The target is a YkgJ family cysteine cluster protein from Streptosporangiaceae.

Target sequence: MTETQQGGPSSDGPAPVSRWAAVADAELATLYARIPQVACQGLCGPVDCTDDIGMGPRERQRLRQAGVAMPTREQAKQRAAAQGQGPCPALEEGRCSAYEVRPAICRIYSATEGMACPHGCPVIDSRPLSRAEAFALVDAAAAAGTSRTATSAAAFQHQLDSDVGRVVVHWQTRDQQIRRDRSRHTPPAS

Starting antibody Fv, numbered sequentially along each chain: VH: QVQLQQSGPGLVKPSQTLSLTCAISGDPIIFPFLRWNWIRQSPSRGLEWLGRIRYFQEWSNDYALSVKSRITINPDTSKNQFSLQLNSVTPEDTAVYYCARGIGHPNYHFDIWGQGTLVTVSS VL: DIQMTQSPSSLSASVGDRVTITCRASQTIYSALAWYQQKPGKAPKLLIYAASILQSGVPSRFSGSGSGTDFTLTISSLQPEDFATYYCQQYYYFYTFGQGTKVEIK

Predicted structure:
């Protein structure tokens, strides 16, 4: 059995692994295209990449297929408890050895407002994502391969655009309400 | 702009529970690159990290070994807040308590701090 | 736990002086080190992270160097607003702070 199929479509018996993986890969490709590229200069060290990162099931499988021995969530917790976070297994000479299959969380870090690469690597030919946009895309990556209503790349793109828009509006609305509530309950100036 | 505003009582009796709240504005508490921390400072022990929470698909907590048996940190996503509860306090828990945002992927430094709350534990 | 040892515990200096504060980790933390400034009654303020990267809004007279176990904070020309206590902090494995270095007016 290949890597864990948790989160893949499996309802009435074994779904073909290659079909679920193919759908997930197509969805990931669509959503990664929404993430601005970064002109990586290969300057990362263990402080920039550790083995304690979150990713969706297909993203983890793709890393393993690219030769990166990412620990399971359980193994990472055990390692952290015994000896702390280790460097990401994909970190080689300042750069990710599996760069082309990086999980969404690794892609958005230096491509999101307020989270610029600490080594000065710029975003290429695009604006950085807002934080709400970045959150929506990471959330969507975790669910890759589970869309039951999308029947084409174009249909998935429209669904993704709608979902991202909904998340952005939701966070804007909550932030406005939180700011109003804080101004009513702010302690007197000292 | 991101701000952290602390609230909670400044005097706690020994053996009781210390409770503080940190309210976040300008960031969603569930954003995956952020960690929400409690840190305290006393003359005898200096700055001491107590614990953190973070969200990625689910909540997770990490606590300093020194307080792990007594500490709980909880989020409240509807209010965009997180809390500290420290059980069975003694006068040695007297300190200024700070909440702080940890930022970075995968490593964290504390770039935004609350204003601090002096908590005195005495009878 | 990774122990962080600062030196000196305190120092006296005049405006315009070059000030150097050191921090040593009990094991390698690579470059996962931050420096903070704290004034009485205030929360710590981040100055430097990743050993050498200046936080936005921090004056260029502050600089950091080092990797592995030995780190240095330098203030190239001390200003009146720089009299404070300075802390190093590792963030490689959870978080541990140095005991602080108080910089006082001479």
């Amino acid at each position: 059995m290949t890597e864990t199929q948790q989160g893949g479509p499996s309802s009435d018996g074994p779904a073909p692994v290659s079909r679920w993986a193919a759908v997930a890969d197509a969805e990931l490709a669509t959503l990664y295209a929404r993430i601005p590229q970064v002109a990586c200069q290969g300057l990362c060290g263990p402080v920039d990449c550790t083995d304690d990162i979150g990713m969706g099931p297909r993203e983890r499988q793709r890393l393993r297929q690219a030769g990166v021995a990412m620990p399971t969530r359980e193994q990472a917790k055990q390692r952290a408890a015994a000896q702390g976070q280790g460097p990401c297994p994909a970190l080689e000479e300042g750069r990710c050895s599996a760069y082309e299959v990086r999980p969404a969380i690794c892609r958005i870090y230096s491509a999101t407002e307020g989270m610029a690469c600490p080594h000065g690597c710029p975003v290429i030919d695009s604006r950085p994502l807002s934080r709400a946009e970045a959150f929506a895309l990471v959330d969507a990556a975790a669910a890759a391969g589970t869309s039951r209503t999308a029947t084409s790349a174009a249909a998935f793109q429209h669904q993704l655009d709608s979902d991202v828009g909904r998340v952005v509006v939701h966070w804007q609305t909550r932030d406005q309400q939180i700011r109003r509530d804080r101004s009513r309950h702010t302690p007197p100036a000292s | 702009q991101v701000q952290l505003q602390q609230s909670g009582p400044g005097l706690v009796k020994p053996s009781q529970t210390l409770s503080l709240t940190c309210a976040i504005s300008g960031d969603p508490i569930i954003f995956p690159f952020l960690r929400w921390n409690w840190i305290r400072q006393s003359p005898s022990r200096g700055l001491e990290w107590l614990g953190r929470i973070r969200y990625f698909q689910e909540w997770s907590n990490d606590y300093a070994l020194s307080v792990k048996s007594r500490i709980t940190i909880n989020p409240d996503t509807s209010k965009n807040q997180f809390s500290l509860q420290l059980n069975s306090v003694t006068p040695e828990d007297t300190a200024v308590y700070y909440c702080a945002r940890g930022i970075g992927h995968p490593n964290y430094h504390f770039d935004i701090w609350g204003q601090g709350t002096l908590v005195t534990v005495s009878s | 736990d990774i122990q962080m040892t600062q030196s000196p515990s305190s120092l006296s200096a005049s405006v315009g002086d070059r000030v150097t504060i050191t921090c040593r980790a009990s094991q390698t933390i690579y470059s996962a080190l931050a420096w903070y400034q704290q004034k009485p009654g205030k929360a710590p303020k981040l100055l430097i992270y990743a050993a050498s990267i200046l936080q936005s809004g921090v004056p260029s007279r502050f600089s950091g160097s080092g990797s592995g176990t030995d780190f240095t904070l330098t203030i190239s020309s001390l200003q009146p607003e720089d009299f404070a206590t300075y802390y190093c902090q590792q963030y490689y494995y959870f978080y541990t702070f140095g005991q602080g270095t108080k910089v006082e007016i001479k």

Nothing here was measured: all structures and effects on binding are model predictions.

## Trial 1: heavy-chain D27N/F31L

Heavy-chain D27 forms a salt bridge with the target's R131, and F31 packs against target M115, R131, A134 and F135. With D27N/F31L, predicted binding appears greatly diminished. The variant has no reliable pose, so losing the charge, the ring or both could be responsible.

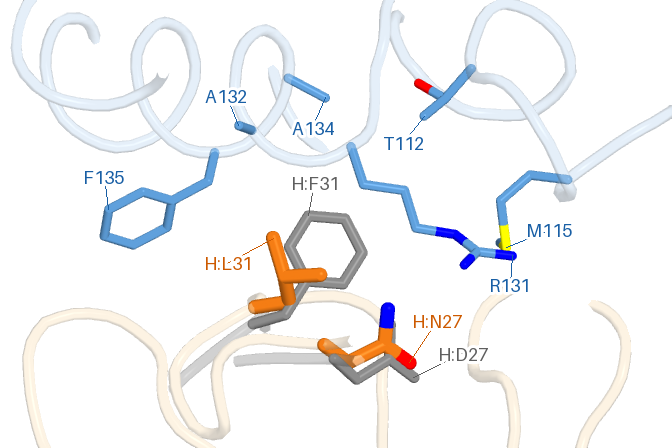
Heavy-chain D27N/F31L near target M115, R131, A134 and F135, with old side chains gray, new ones orange and target residues blue. In every panel, a dashed line is a polar contact in that particular model; a bond that most other predictions lack is treated as absent in the text.

## Trial 2: light-chain F94L

Light-chain F94 makes no consistent target contact. Once it becomes leucine, binding is expected to stay level with the running best. L94 makes none either, which probably explains the tolerance.

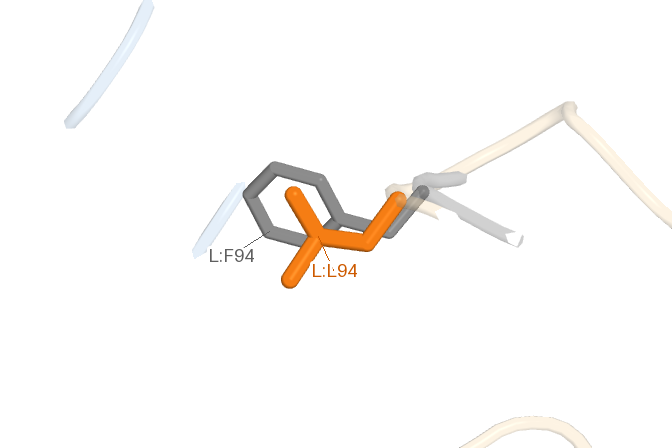
Light-chain F94L, with no target residue close enough to draw.

## Trial 3: heavy-chain D27Q/Q57W

Heavy-chain D27 pairs with the target's R131, while Q57 grazes target M55, G56, R73 and A142. Predicted affinity declines steeply from the running best. The model cannot place this variant with confidence. Glutamine cannot keep the salt bridge, though the bulky tryptophan may also contribute.

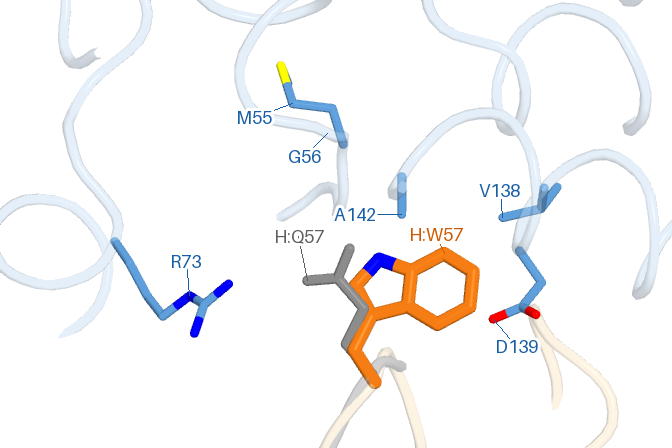
Heavy-chain Q57W, laid onto the earlier pose, near target M55, G56, R73 and A142.

## Trial 4: heavy-chain L34F/P106K, light-chain F94L

Heavy-chain L34 only brushes the target's R131, P106 lies against target V47 through T50, and light-chain F94 has no steady partner. In the model, this variant seems to bind more strongly, and it becomes the running best.

Heavy-chain F34 now packs on target R131, and K106 on target C49, T50 and I53. Since F94L alone was neutral, the gain probably involves the heavy chain, perhaps through a ring lying against arginine or a loop freed from proline.

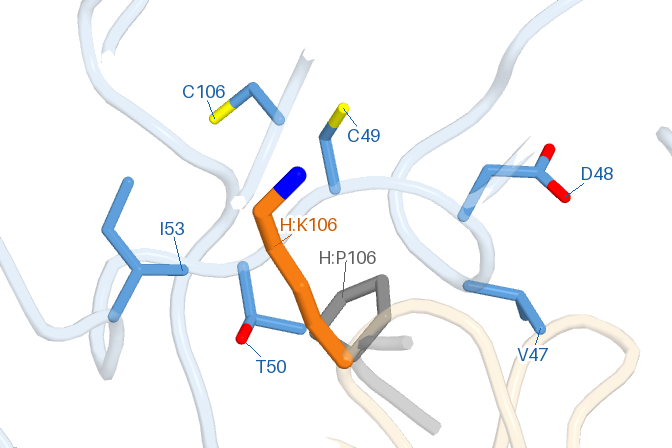
Heavy-chain P106K near target V47, D48, C49, T50 and I53.

## Trial 5: heavy-chain G26L/P28D, light-chain Y91R

The backbone of heavy-chain G26 hydrogen-bonds to the target's D175, P28 rests on target W171, and light-chain Y91 skims target V47. The predicted outcome is essentially no change in affinity, so the running best stays.

Heavy-chain D28 keeps the W171 contact and adds a salt bridge to target R174, and light-chain R91 bonds to the V47 backbone. Heavy-chain L26 loses the D175 bond, however, so gains and losses may cancel.

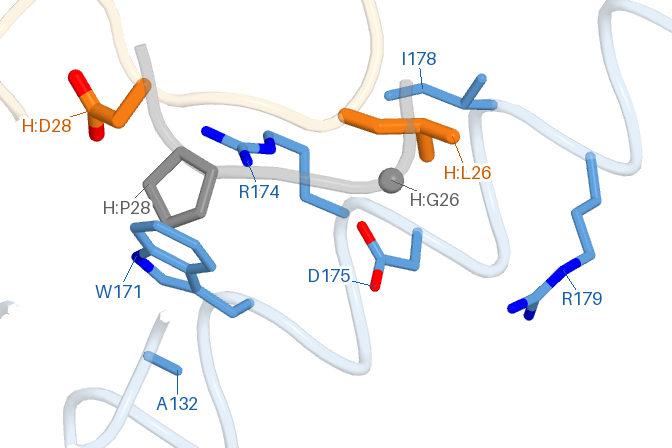
Heavy-chain G26L/P28D near target W171, R174 and D175.

## Trial 6: heavy-chain K106L

Heavy-chain K106 packs against the target's C49, T50 and I53. For K106L, we'd expect binding on par with the running best's, and lysine stays. Leucine touches the same residues, suggesting that lysine's hydrocarbon stretch matters more here than its charge.

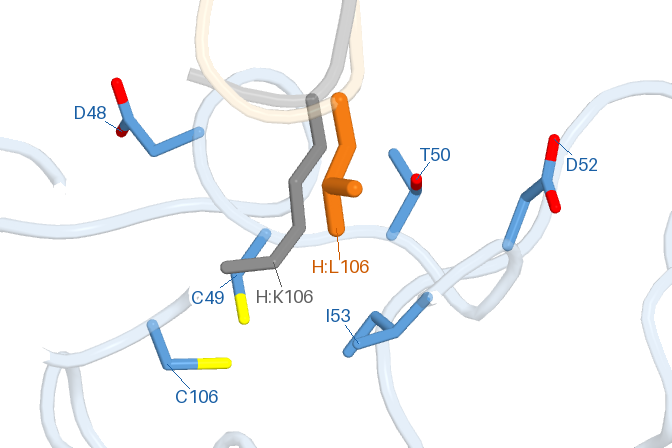
Heavy-chain K106L near target C49, T50 and I53.

## Trial 7: heavy-chain P28V, light-chain Y91F

Heavy-chain P28 sits on the target's W171, and light-chain Y91 is marginally in touch with target V47. With both substitutions, modelled binding appears unaffected, and neither is kept. Heavy-chain V28 has no lasting contact and light-chain F91 just grazes target Q85, so the original contacts probably contribute little.

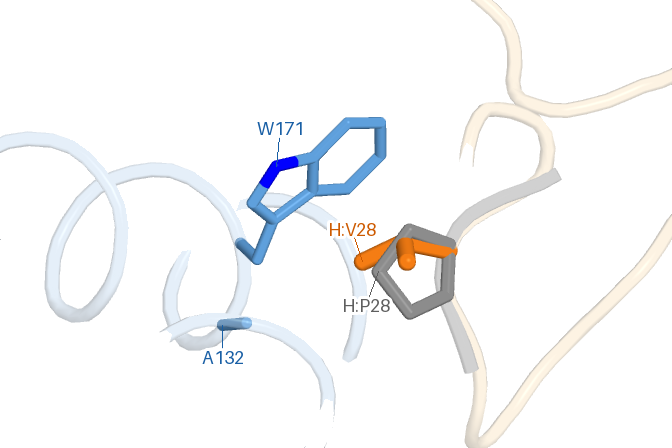
Heavy-chain P28V near target A132 and W171.

## Trial 8: heavy-chain D27R/I30Y

Heavy-chain D27 bridges to the target's R131, and I30 packs against target F135 and W171. Once both are replaced, binding is expected to fall far below the running best. No dependable pose emerges. Arginine would plausibly repel R131, and tyrosine may crowd the target's rings, but the effects cannot be separated.

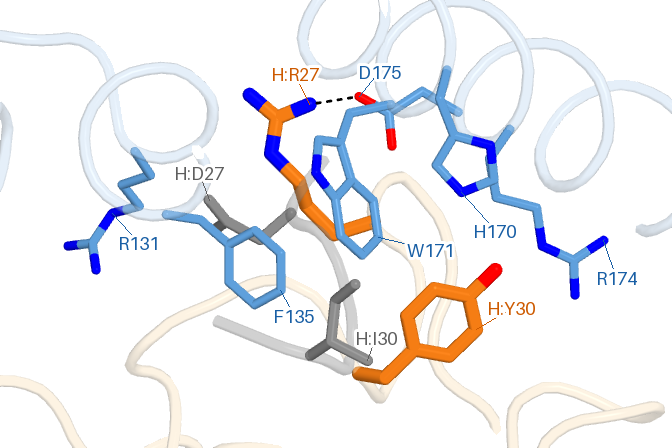
Heavy-chain D27R/I30Y near target R131, F135 and W171.

## Trial 9: heavy-chain F31Q, light-chain Y92V

Heavy-chain F31 covers the target's I108, M115, R131, A134 and F135. Light-chain Y92 packs on target G84 and Q85 and bonds to the Q85 backbone. Predicted affinity shows no real departure from the running best, which stands.

Heavy-chain Q31 hardly reaches F135, but neighboring P32 and F33 move onto it and may compensate. Light-chain V92 bonds to Q85 through its own backbone. The ring at heavy-chain 31 looks replaceable, which points toward D27N as the problem in trial 1.

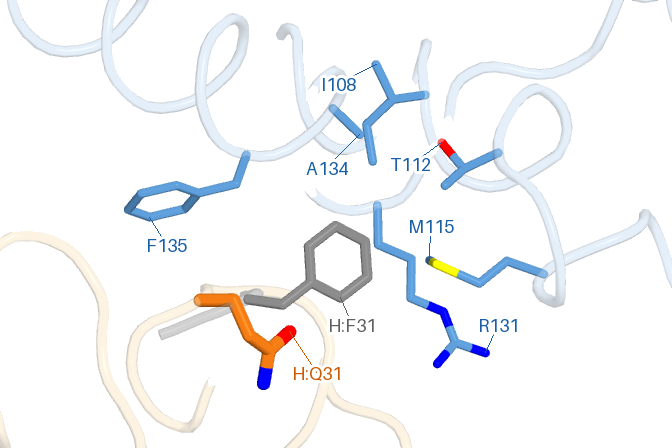
Heavy-chain F31Q near target I108, M115, R131, A134 and F135.

## Trial 10: heavy-chain D27W/F31W

Heavy-chain D27 is salt-bridged to the target's R131, beside the largely hydrophobic patch under F31. The double tryptophan variant seems, in the model, to bind less strongly than the running best. W27 packs on target M115 and R131, and W31 keeps most of the phenylalanine's contacts. That packing apparently does not replace the charge pair.

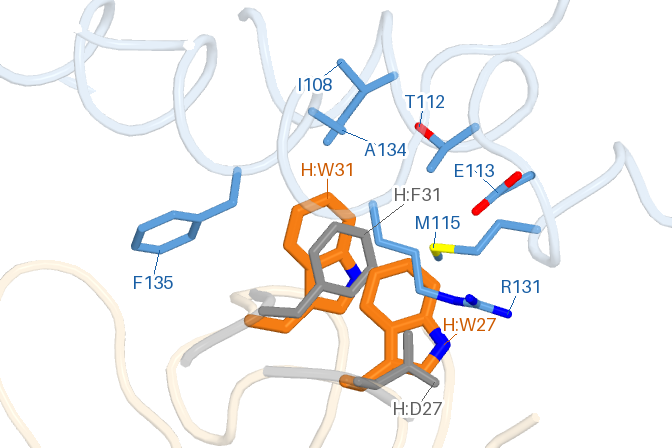
Heavy-chain D27W/F31W near target I108, M115, R131, A134 and F135.

## Trial 11: heavy-chain H105F/N107F

Heavy-chain H105 packs on the target's Y109, and N107 hydrogen-bonds to the backbone of target V47. The prediction is a gain of affinity, making this the running best.

F105 contacts target I53, I105, C106 and Y109, with a backbone bond to target T50. F107 lies against target D48, Y109 and P118. Nonpolar rings likely cover this mostly hydrophobic surface better than the polar originals, though neither substitution is tested alone.

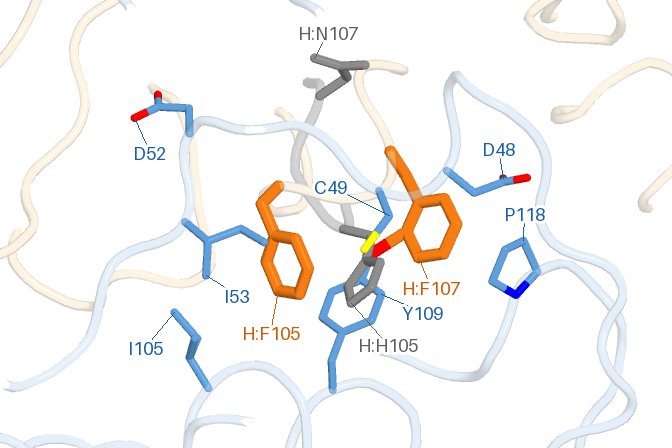
Heavy-chain H105F/N107F near target D48, I53, I105, Y109 and P118.

## Trial 12: heavy-chain D27T/F31W, light-chain I53L

Heavy-chain D27 still pairs with the target's R131, F31 now packs on target R131, A132 and F135, and light-chain I53 touches target P118. For this variant, we'd expect binding much weaker than the running best's.

Light-chain L53 keeps P118, and heavy-chain W31 keeps R131 and F135. Heavy-chain T27 leaves R131 and only brushes target I178, so the missing salt bridge is the main suspect.

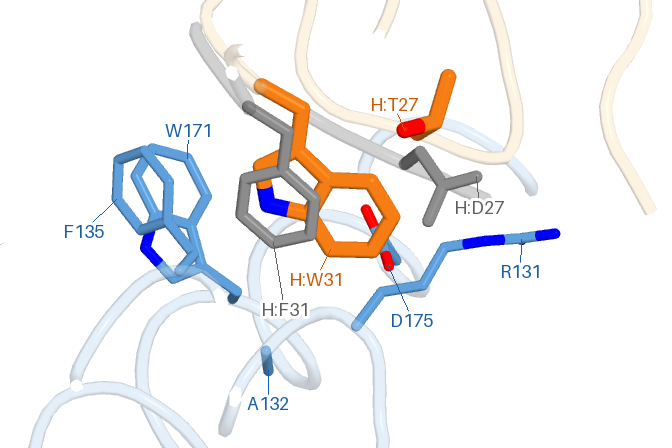
Heavy-chain D27T/F31W near target R131, A132 and F135.

## Trial 13: heavy-chain D27N, light-chain Y30R/Y92N

Alongside the salt bridge from heavy-chain D27 to target R131, light-chain Y30 and Y92 pack on the target's P46 and V47, respectively. With these substitutions, predicted binding appears diminished.

Both new light-chain residues bond to the backbone of target Q85 but give up the tyrosines' packing. Heavy-chain N27 only grazes target R131 and D175. Asparagine has nearly aspartate's shape, so charge may be what counts, although the light-chain changes could share the blame.

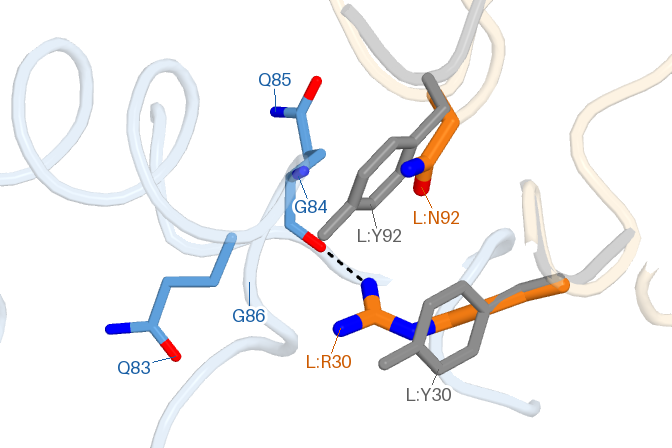
Light-chain Y30R/Y92N near target Q83, G84, Q85 and G86, with the old binder laid onto the new pose.

## Trial 14: light-chain Y91S

Light-chain Y91 has no steady target contact at this stage. Once it becomes serine, binding is expected to increase, and the variant becomes the running best.

The S91 backbone bonds to the target's Q85. Heavy-chain R35, R52 and F107 also gain hydrogen bonds, to target D52, Q85 and D48, respectively. A small side chain may let these loops settle together, which would fit the lack of gain in variants carrying arginine or phenylalanine here.

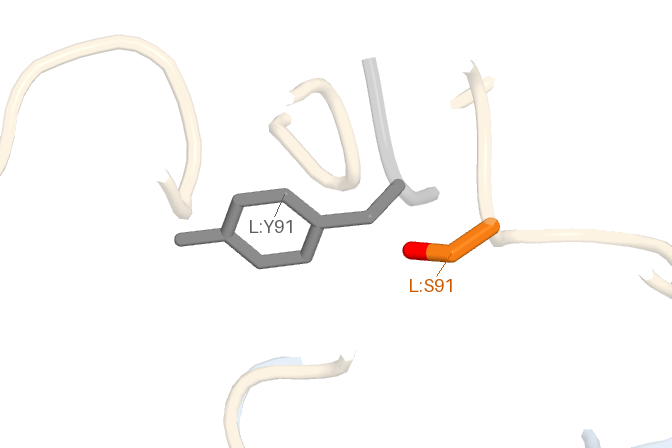
Light-chain Y91S, with no target residue near enough to show.

## Trial 15: heavy-chain I103Q

Heavy-chain I103 packs on the target's Y109. Computed affinity stays about level with the running best, and isoleucine is retained. Q103 makes only glancing contact, probably tolerated because other heavy-chain residues already cover Y109.

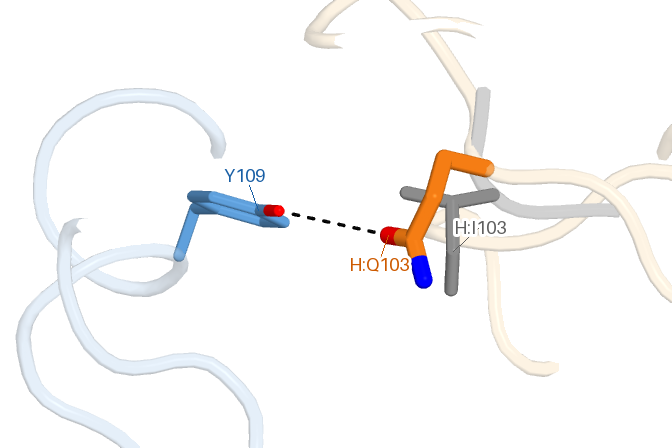
Heavy-chain I103Q beside target Y109.

## Trial 16: heavy-chain P28S/P32Y

Heavy-chain P28 touches the target's W171, and P32 packs on target I105 and V138. This variant is predicted to bind more strongly than the running best and replaces it.

S28 keeps W171, while Y32 adds target F135 to the proline's contacts. Heavy-chain F31 and Y55 also gain packing, on W171 and F135. Fuller coverage of these rings may outweigh the hydrogen bonds lost to target D175, R179 and R182, but neither substitution can take sole credit.

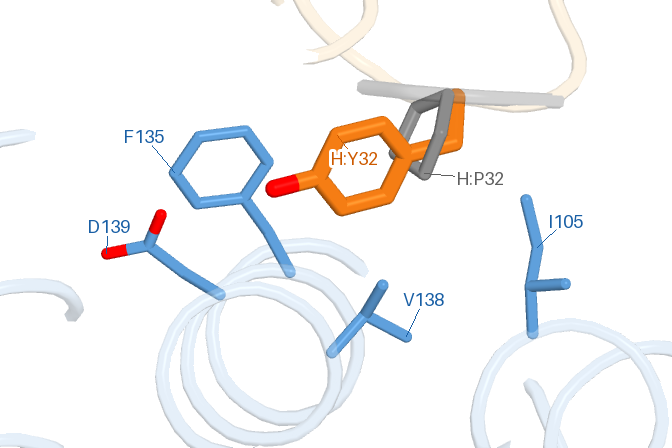
Heavy-chain P32Y near target I105, F135, V138 and D139.

## What the target wants

The overall best carries heavy-chain P28S/P32Y/L34F/H105F/P106K/N107F and light-chain Y91S/F94L. It has a confidently modelled interface and is predicted to bind far better than the starting design.

Final design: VH: QVQLQQSGPGLVKPSQTLSLTCAISGDSIIFYFFRWNWIRQSPSRGLEWLGRIRYFQEWSNDYALSVKSRITINPDTSKNQFSLQLNSVTPEDTAVYYCARGIGFKFYHFDIWGQGTLVTVSS VL: DIQMTQSPSSLSASVGDRVTITCRASQTIYSALAWYQQKPGKAPKLLIYAASILQSGVPSRFSGSGSGTDFTLTISSLQPEDFATYYCQQSYYLYTFGQGTKVEIK

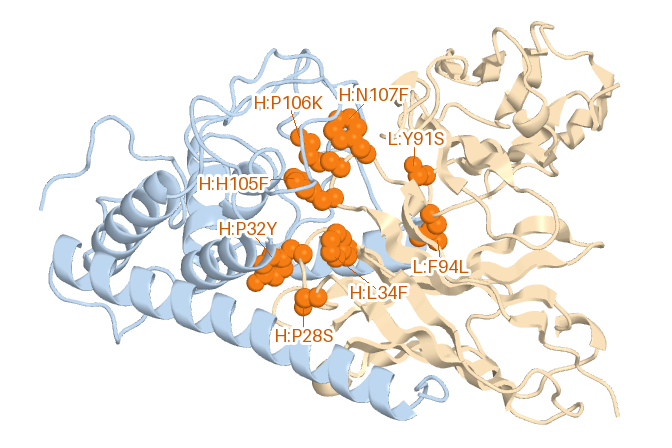
The final complex, with the target pale blue, the binder pale orange and side chains that differ from the start as orange spheres.

The predictions favor aspartate at heavy-chain 27, facing the target's R131. Every variant replacing it fares worse, although each also carries other substitutions.

They also favor hydrophobic, mostly aromatic side chains at heavy-chain 30 to 33, over target I105, I108, M115, F135, V138 and W171. Phenylalanines at heavy-chain 105 and 107 suit the surface formed by target I53, Y109 and P118, with lysine or leucine between them. A small serine is favored at light-chain 91, accompanied by hydrogen bonds to target D48, D52 and Q85.

Heavy-chain 28 and 103 and light-chain 94 look permissive. On these predictions, avoid a neutral or positive residue at heavy-chain 27, be cautious with extra bulk at heavy-chain 30, 31 and 57, and keep large side chains out of light-chain 91.